Client: This site on a DUF3806 domain-containing protein from Sphingomonas mixes greasy side chains with acidic ones. How can a minibinder cover the first without stranding the charges of the second?

The target: MTIGGLMDSLDIQAQADEFVAYHQDVADVALDYSAASIAHVDALLATLHQQRTDPADVGDLVVGVASYVGEVIRRTLGGVWIDNGDAAASGSIFNPGMRVGSASIRPVDQVCKCIRNGAEDSLSAWYAALAQGAGERAEPSA

The starting binder: SRYRFIYRQLQRIARKLGDKELNELGKELKKAWDKYIADPSKDNEKELKEAIEKMFKKIAKLLGVSVEEFKGPFSMFMD

Consultant: Each substitution shifts that balance. All structures and binding outcomes here are computed, not measured.

Client: In the binder, Pro73 rests on target Ile93 and Phe94, and Met76 grazes target Ala56. Pro73→Gln with Met76→Ile: gain, loss, or wash?

Consultant: A large predicted gain, making this the baseline. Gln73 keeps both contacts, reaches target Ile3, and hydrogen-bonds to target Ser92 and the Ile93 backbone. Ile76 lies against target Ser92 and Asn95. Glutamine offers hydrogen-bond donors that proline lacks, which may help, though either substitution could be responsible.

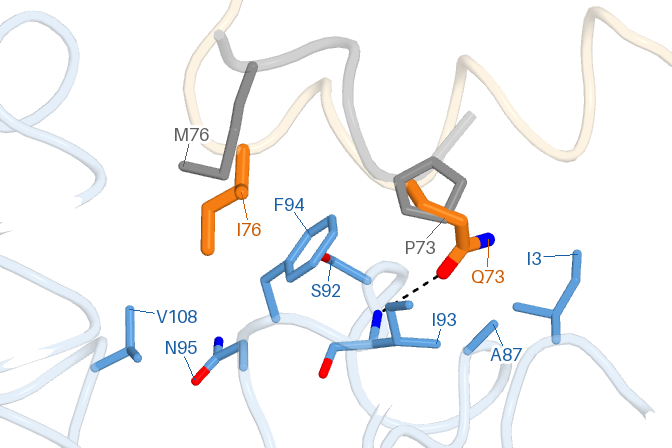
Pro73→Gln and Met76→Ile near target Ser92, Ile93 and Phe94, with old side chains gray, new ones orange and target residues blue. The close-ups each come from a single predicted structure, whose polar contacts are dashed; a bond that most other predictions lack is treated as absent in the text.

Client: Arg4 leans on target Asp60, and Phe74 on target Phe94. Will Arg4→Lys with Phe74→Met engage the target more strongly?

Consultant: No, much less strongly, the prediction says. Lys4 hardly reaches Asp60, and binder Gln9 loses its hydrogen bond to target Gln15. Met74 still meets Phe94, but perhaps less snugly than a ring does.

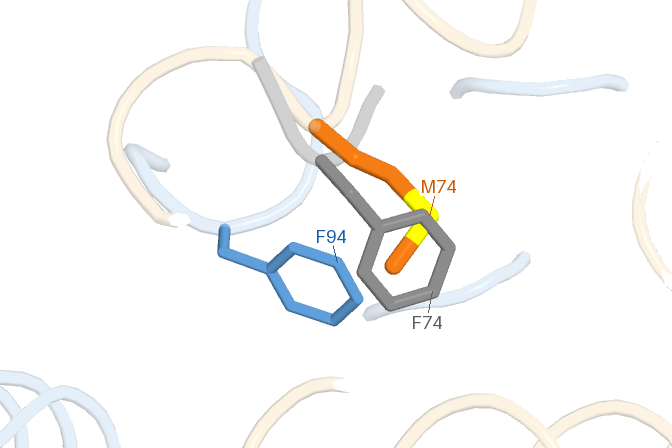
Phe74→Met beside target Phe94.

Client: Neither Ile37 nor Lys58 has a steady target contact. What happens to binding with Ile37→Val and Lys58→Glu?

Consultant: It is expected to stay put, so the baseline stands. Both new residues remain off the interface, presumably why even a charge reversal passes unnoticed.

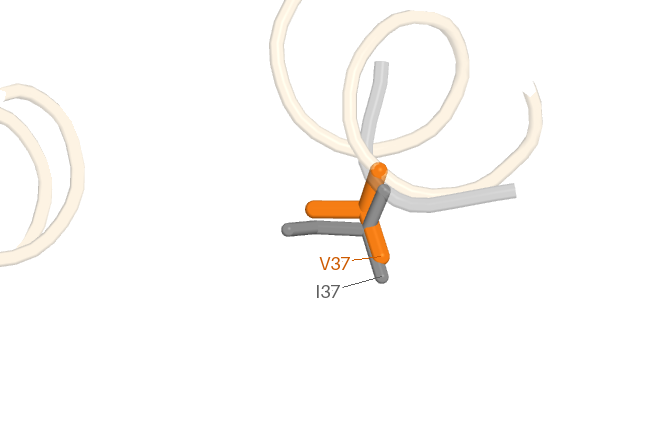
Ile37→Val, with no target residue close enough to draw.

Client: Leu17 touches target Leu6, and Gln73 bonds to the target's Ser92–Ile93 stretch. What's the outcome of Leu17→Val with Gln73→Trp?

Consultant: A large predicted reduction. Val17 touches target Met1 instead, and Trp73 retains contact with target Ile3 and Ile93 but neither hydrogen bond. Binder Arg12 also loses its salt bridge to target Asp11. Extra bulk seems a poor trade for polar anchors.

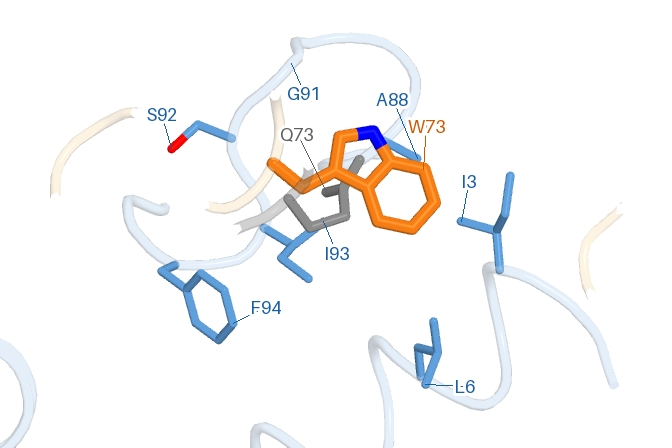
Gln73→Trp near target Ile3, Ser92, Ile93 and Phe94.

Client: Arg2 forms salt bridges with target Asp54 and Asp57, while Phe74 meets target Phe94. True or false: Arg2→Leu with Phe74→Val binds about as well as the baseline?

Consultant: False; modelled binding is far worse. Uncharged Leu2 only brushes Asp57. Val74 touches target Ile93 and Phe94, but binder Gln73 lets go of Ile93. The missing salt bridges plausibly contribute.

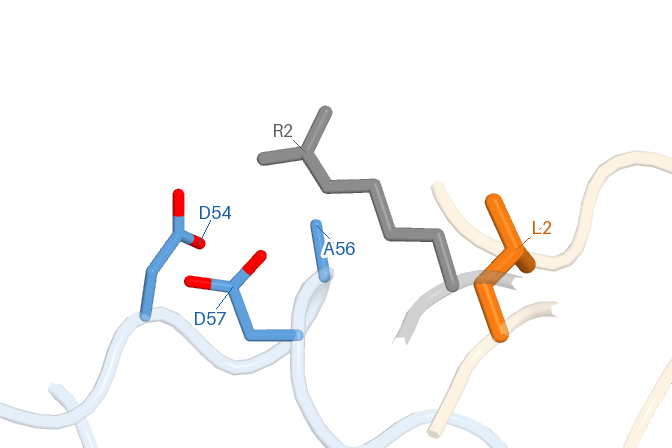
Arg2→Leu near target Asp54, Ala56 and Asp57.

Client: Arg4 lies against target Asp60, and Leu22 has no lasting target contact. Quick check on Arg4→Ser with Leu22→Ala: gain, loss, or wash?

Consultant: A predicted gain, and both substitutions join the baseline. Ser4 hydrogen-bonds to Asp60, while Ala22 stays off the interface. A short hydroxyl may meet that carboxylate better than a long, flexible cation, though Ala22 could act indirectly.

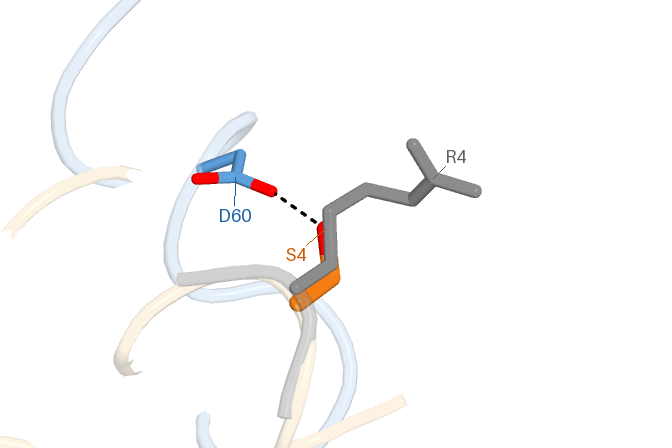
Arg4→Ser beside target Asp60.

Client: Gln9 hydrogen-bonds to target Gln15, and Leu17 covers target Met1 and Leu6. Will Gln9→Trp with Leu17→Val strengthen binding?

Consultant: No, it is predicted to weaken greatly. Trp9 touches target Leu10, Gln15 and Phe94 without the hydrogen bond, and Val17 keeps only Met1. Binder Arg12 again loses target Asp11, suggesting a disturbed fit along the first helix.

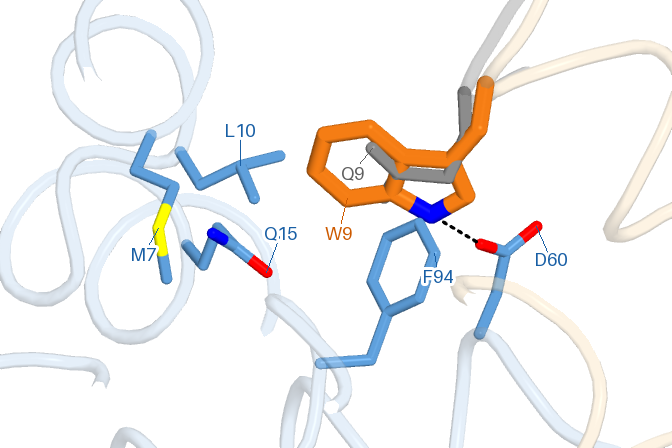
Gln9→Trp near target Leu10, Gln15 and Phe94.

Client: Ile13 touches target Leu6, and Phe77 nestles among target Pro55, Ala56, Gly59, Val62 and Val63. What happens with Ile13→Trp and Phe77→Trp?

Consultant: Computed binding drops steeply. Trp13 adds contacts, and both indoles hydrogen-bond to target backbone, but Trp77 abandons Pro55 and both valines. It may be too large for that hollow.

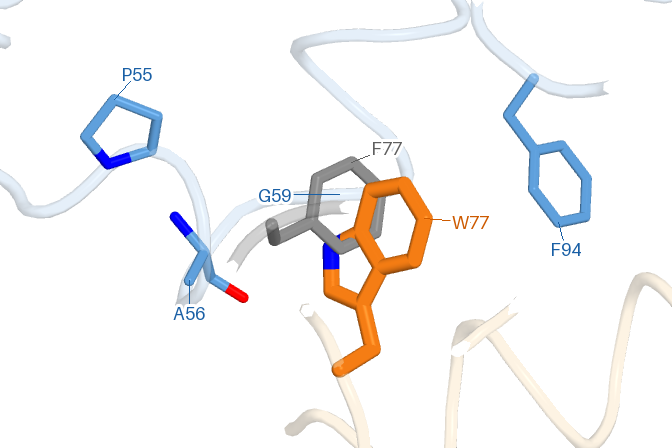
Phe77→Trp near target Pro55, Ala56, Gly59 and Phe94, with the old binder laid onto the new pose.

Client: Phe5 sits on target Gly59, Asp60, Val63 and Phe94, and Leu63 on target Ile3 and Leu6. What's the outcome of Phe5→His with Leu63→Tyr?

Consultant: A sharp reduction is predicted. His5 loses Val63 and Phe94, and Tyr63 loses Ile3. Both bring polar groups to greasy surfaces, a likely cost.

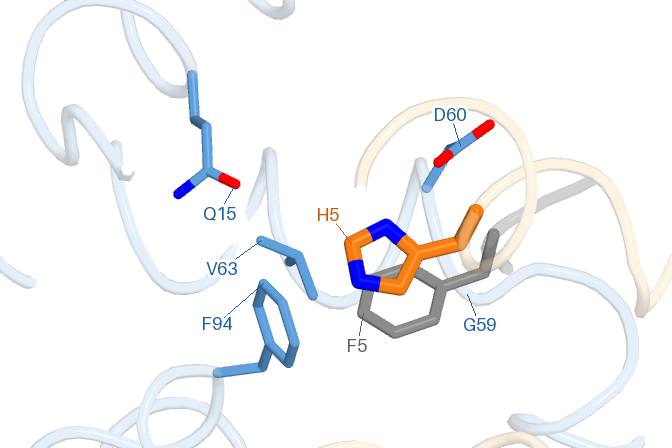
Phe5→His near target Gly59, Asp60, Val63 and Phe94.

Client: Starting from those same contacts, Phe5→Met with Leu63→Ile matches the baseline. True or false?

Consultant: False; it is expected to bind far worse. Met5 loses target Gly59, Ile63 loses target Ile3, and binder Lys16 sheds contacts with target Met1, Leu6 and Asp11. Both replacements are hydrophobic, so shape apparently matters too.

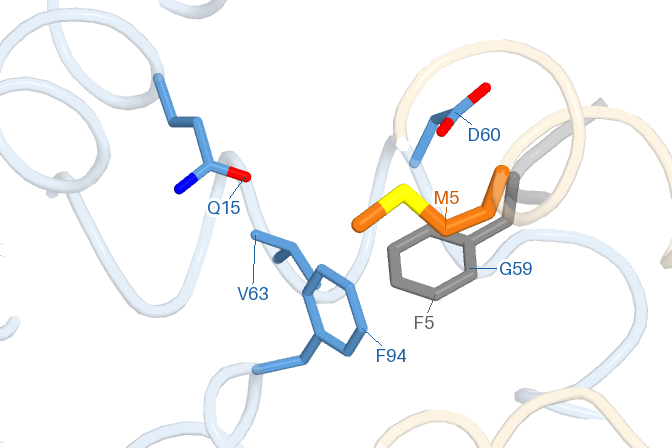
Phe5→Met near target Gly59, Val63 and Phe94.

Client: Leu17 covers target Met1 and Leu6, and Phe74 meets target Phe94. Leu17→Ile with Phe74→Lys: gain, loss, or wash?

Consultant: A heavy predicted loss. The mutant has no reliable bound arrangement, so its contacts cannot explain why. A charge in place of a ring may suit that nonpolar spot poorly.

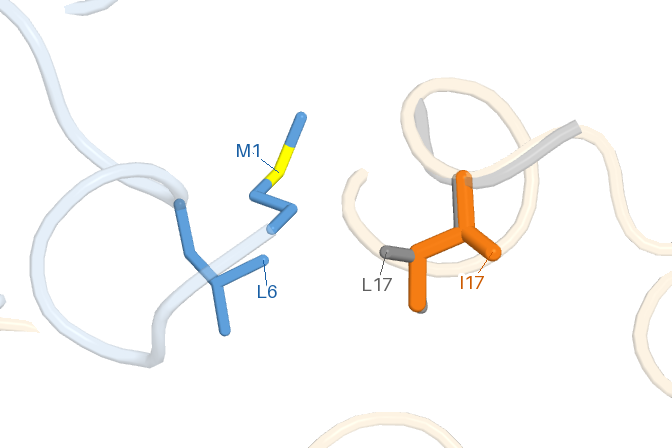
Leu17→Ile near target Met1 and Leu6, with the mutant laid onto the earlier design's pose.

Client: Ser75 holds no steady target contact, and Asp79 skims target Arg116. Will Ser75→Lys with Asp79→Gln engage more strongly?

Consultant: No, about as strongly by prediction, and neither is kept. Lys75 finds no partner and Gln79 still only skims Arg116, so these positions probably contribute little.

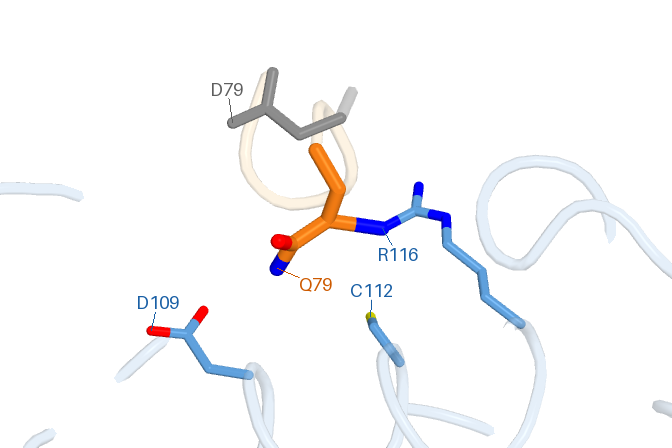
Asp79→Gln near target Asp109, Cys112 and Arg116.

Client: Phe5 spans target Gly59, Asp60, Val63 and Phe94, and Asp79 just reaches target Arg116. What happens with Phe5→Tyr and Asp79→Glu?

Consultant: Predicted binding falls a long way. Tyr5 keeps those contacts and hydrogen-bonds to target Gln15, but binder Gln9 loses its own bond there. Glu79 approaches the like-charged target Asp54. Competition for Gln15, repulsion, or both could be to blame.

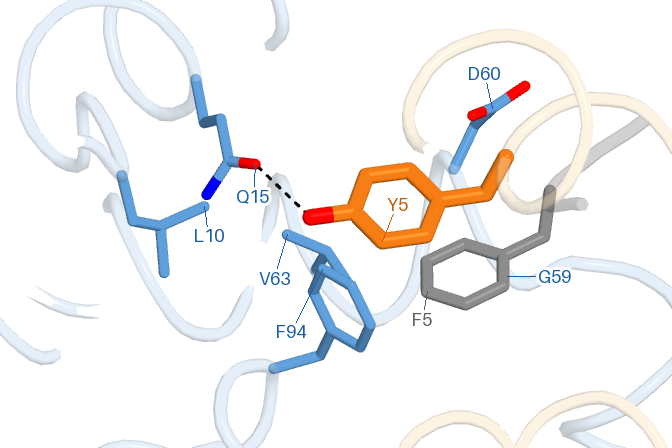
Phe5→Tyr near target Gln15, Val63 and Phe94.

Client: Phe5 has those four partners, while Gln73 bonds to target Ser92 and Ile93. What's the outcome of Phe5→Ala with Gln73→Phe?

Consultant: A large computed reduction, with the placement too uncertain to read contacts. Alanine cannot fill a ring's space, and phenylalanine's side chain cannot hydrogen-bond like glutamine's; either might matter.

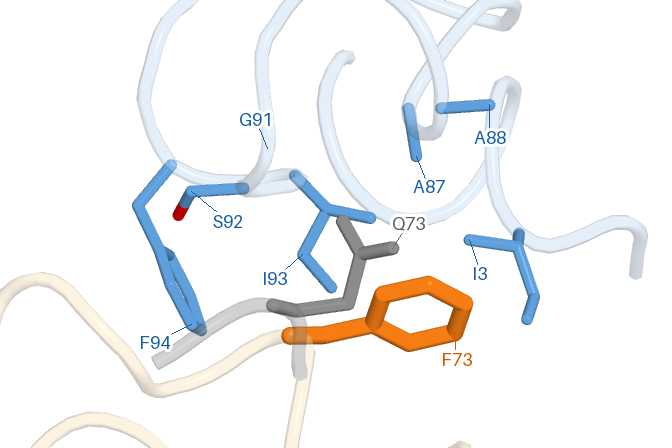
Gln73→Phe near target Ile3, Ser92, Ile93 and Phe94.

Client: Arg12 holds target Asp11, Met7 and the Leu6 backbone, and Gln73's side chain bonds to the target's Ile93 backbone. True or false: Arg12→Tyr with Gln73→Leu binds about as well as the baseline?

Consultant: False; it is modelled as far weaker. Tyr12 merely brushes target Ser9. Leu73 makes backbone hydrogen bonds to target Ser92 and Ile93, but its side chain can make none. Losing polar side-chain anchors at both places is a plausible cause.

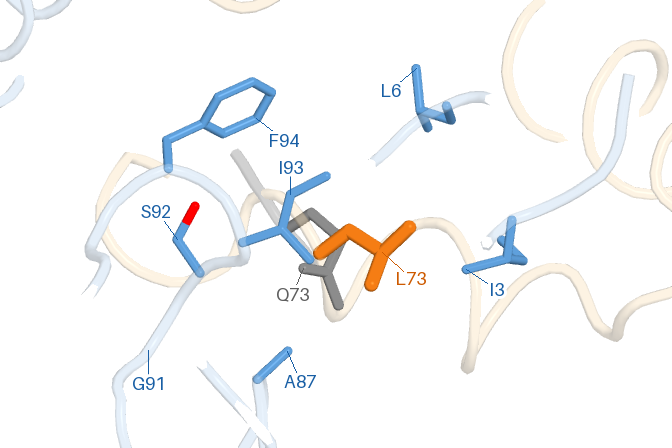
Gln73→Leu near target Ile3, Ser92 and Ile93.

Client: Phe5 and Phe74 both touch target Phe94. Phe5→Trp with Phe74→Ile: gain, loss, or wash?

Consultant: A large loss in the prediction, which gives no dependable docking and so no contacts to consult. One side chain grows and the other shrinks, perhaps spoiling the fit around Phe94.

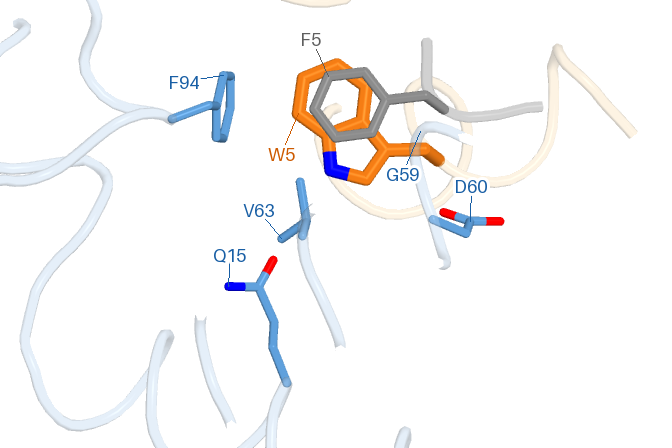
Phe5→Trp near target Gly59, Val63 and Phe94.

Client: With the same two rings on target Phe94, will Phe5→Asn with Phe74→Leu engage more strongly?

Consultant: No, far less strongly is the expectation. The binder's position is again unresolved, so I can only infer that removing both rings leaves that patch poorly covered.

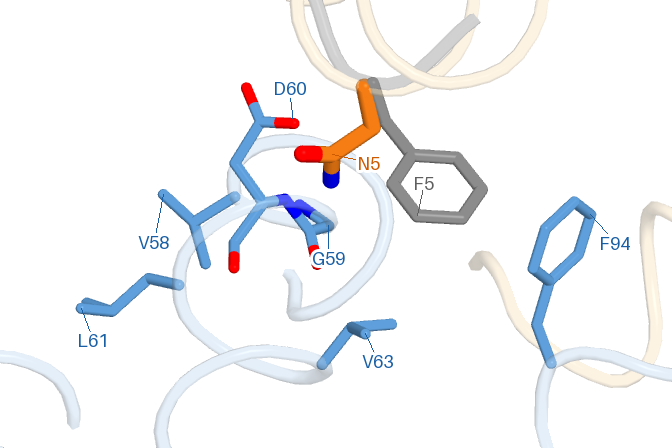
Phe5→Asn near target Gly59, Asp60, Val63 and Phe94, with the mutant laid onto the earlier design's pose.

Client: Which design comes out best overall?

Consultant: The one carrying Arg4→Ser, Leu22→Ala, Pro73→Gln and Met76→Ile. Its modelled interface is confident, and it is predicted to bind far better than the start.

Its sequence: SRYSFIYRQLQRIARKLGDKEANELGKELKKAWDKYIADPSKDNEKELKEAIEKMFKKIAKLLGVSVEEFKGQFSIFMD

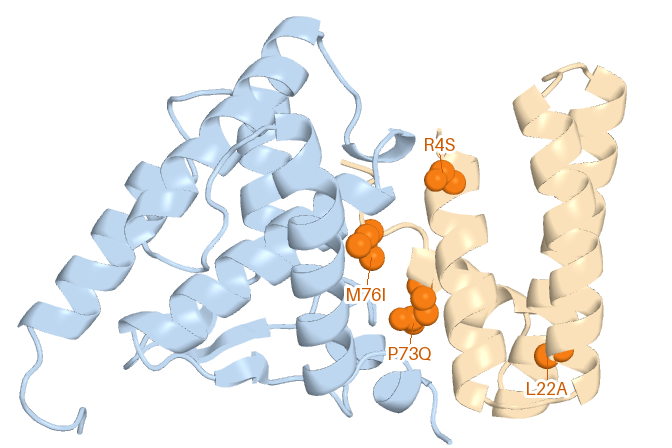
The whole final complex, with the target pale blue, the binder pale orange and side chains that differ from the start as orange spheres.

Client: So what does this target want from a binder?

Consultant: The predictions favor closely fitted hydrophobic side chains bordered by polar anchors. Keep phenylalanine at binder positions 5, 74 and 77, covering the target's Gly59, Val62, Val63 and Phe94 between them. Keep Ile13, Leu17 and Leu63 against the target's Met1, Ile3 and Leu6 patch.

Around these, the predictions favor binder Arg2, Arg8, Arg12 and Lys16 facing target carboxylates, with hydrogen bonds from Ser4 to target Asp60, Gln9 to target Gln15, and Gln73 to the target's Ile93 backbone. Ile76 accompanies Gln73 on that target loop, while binder positions 37, 58 and 75 look tolerant.

Avoid resizing the rings, swapping the interface leucines for beta-branched residues, trading polar anchors for hydrophobic bulk, or bringing an acid near target Asp54. Every mutant pairs two substitutions, so these are patterns across the predictions, and no single residue's share is established.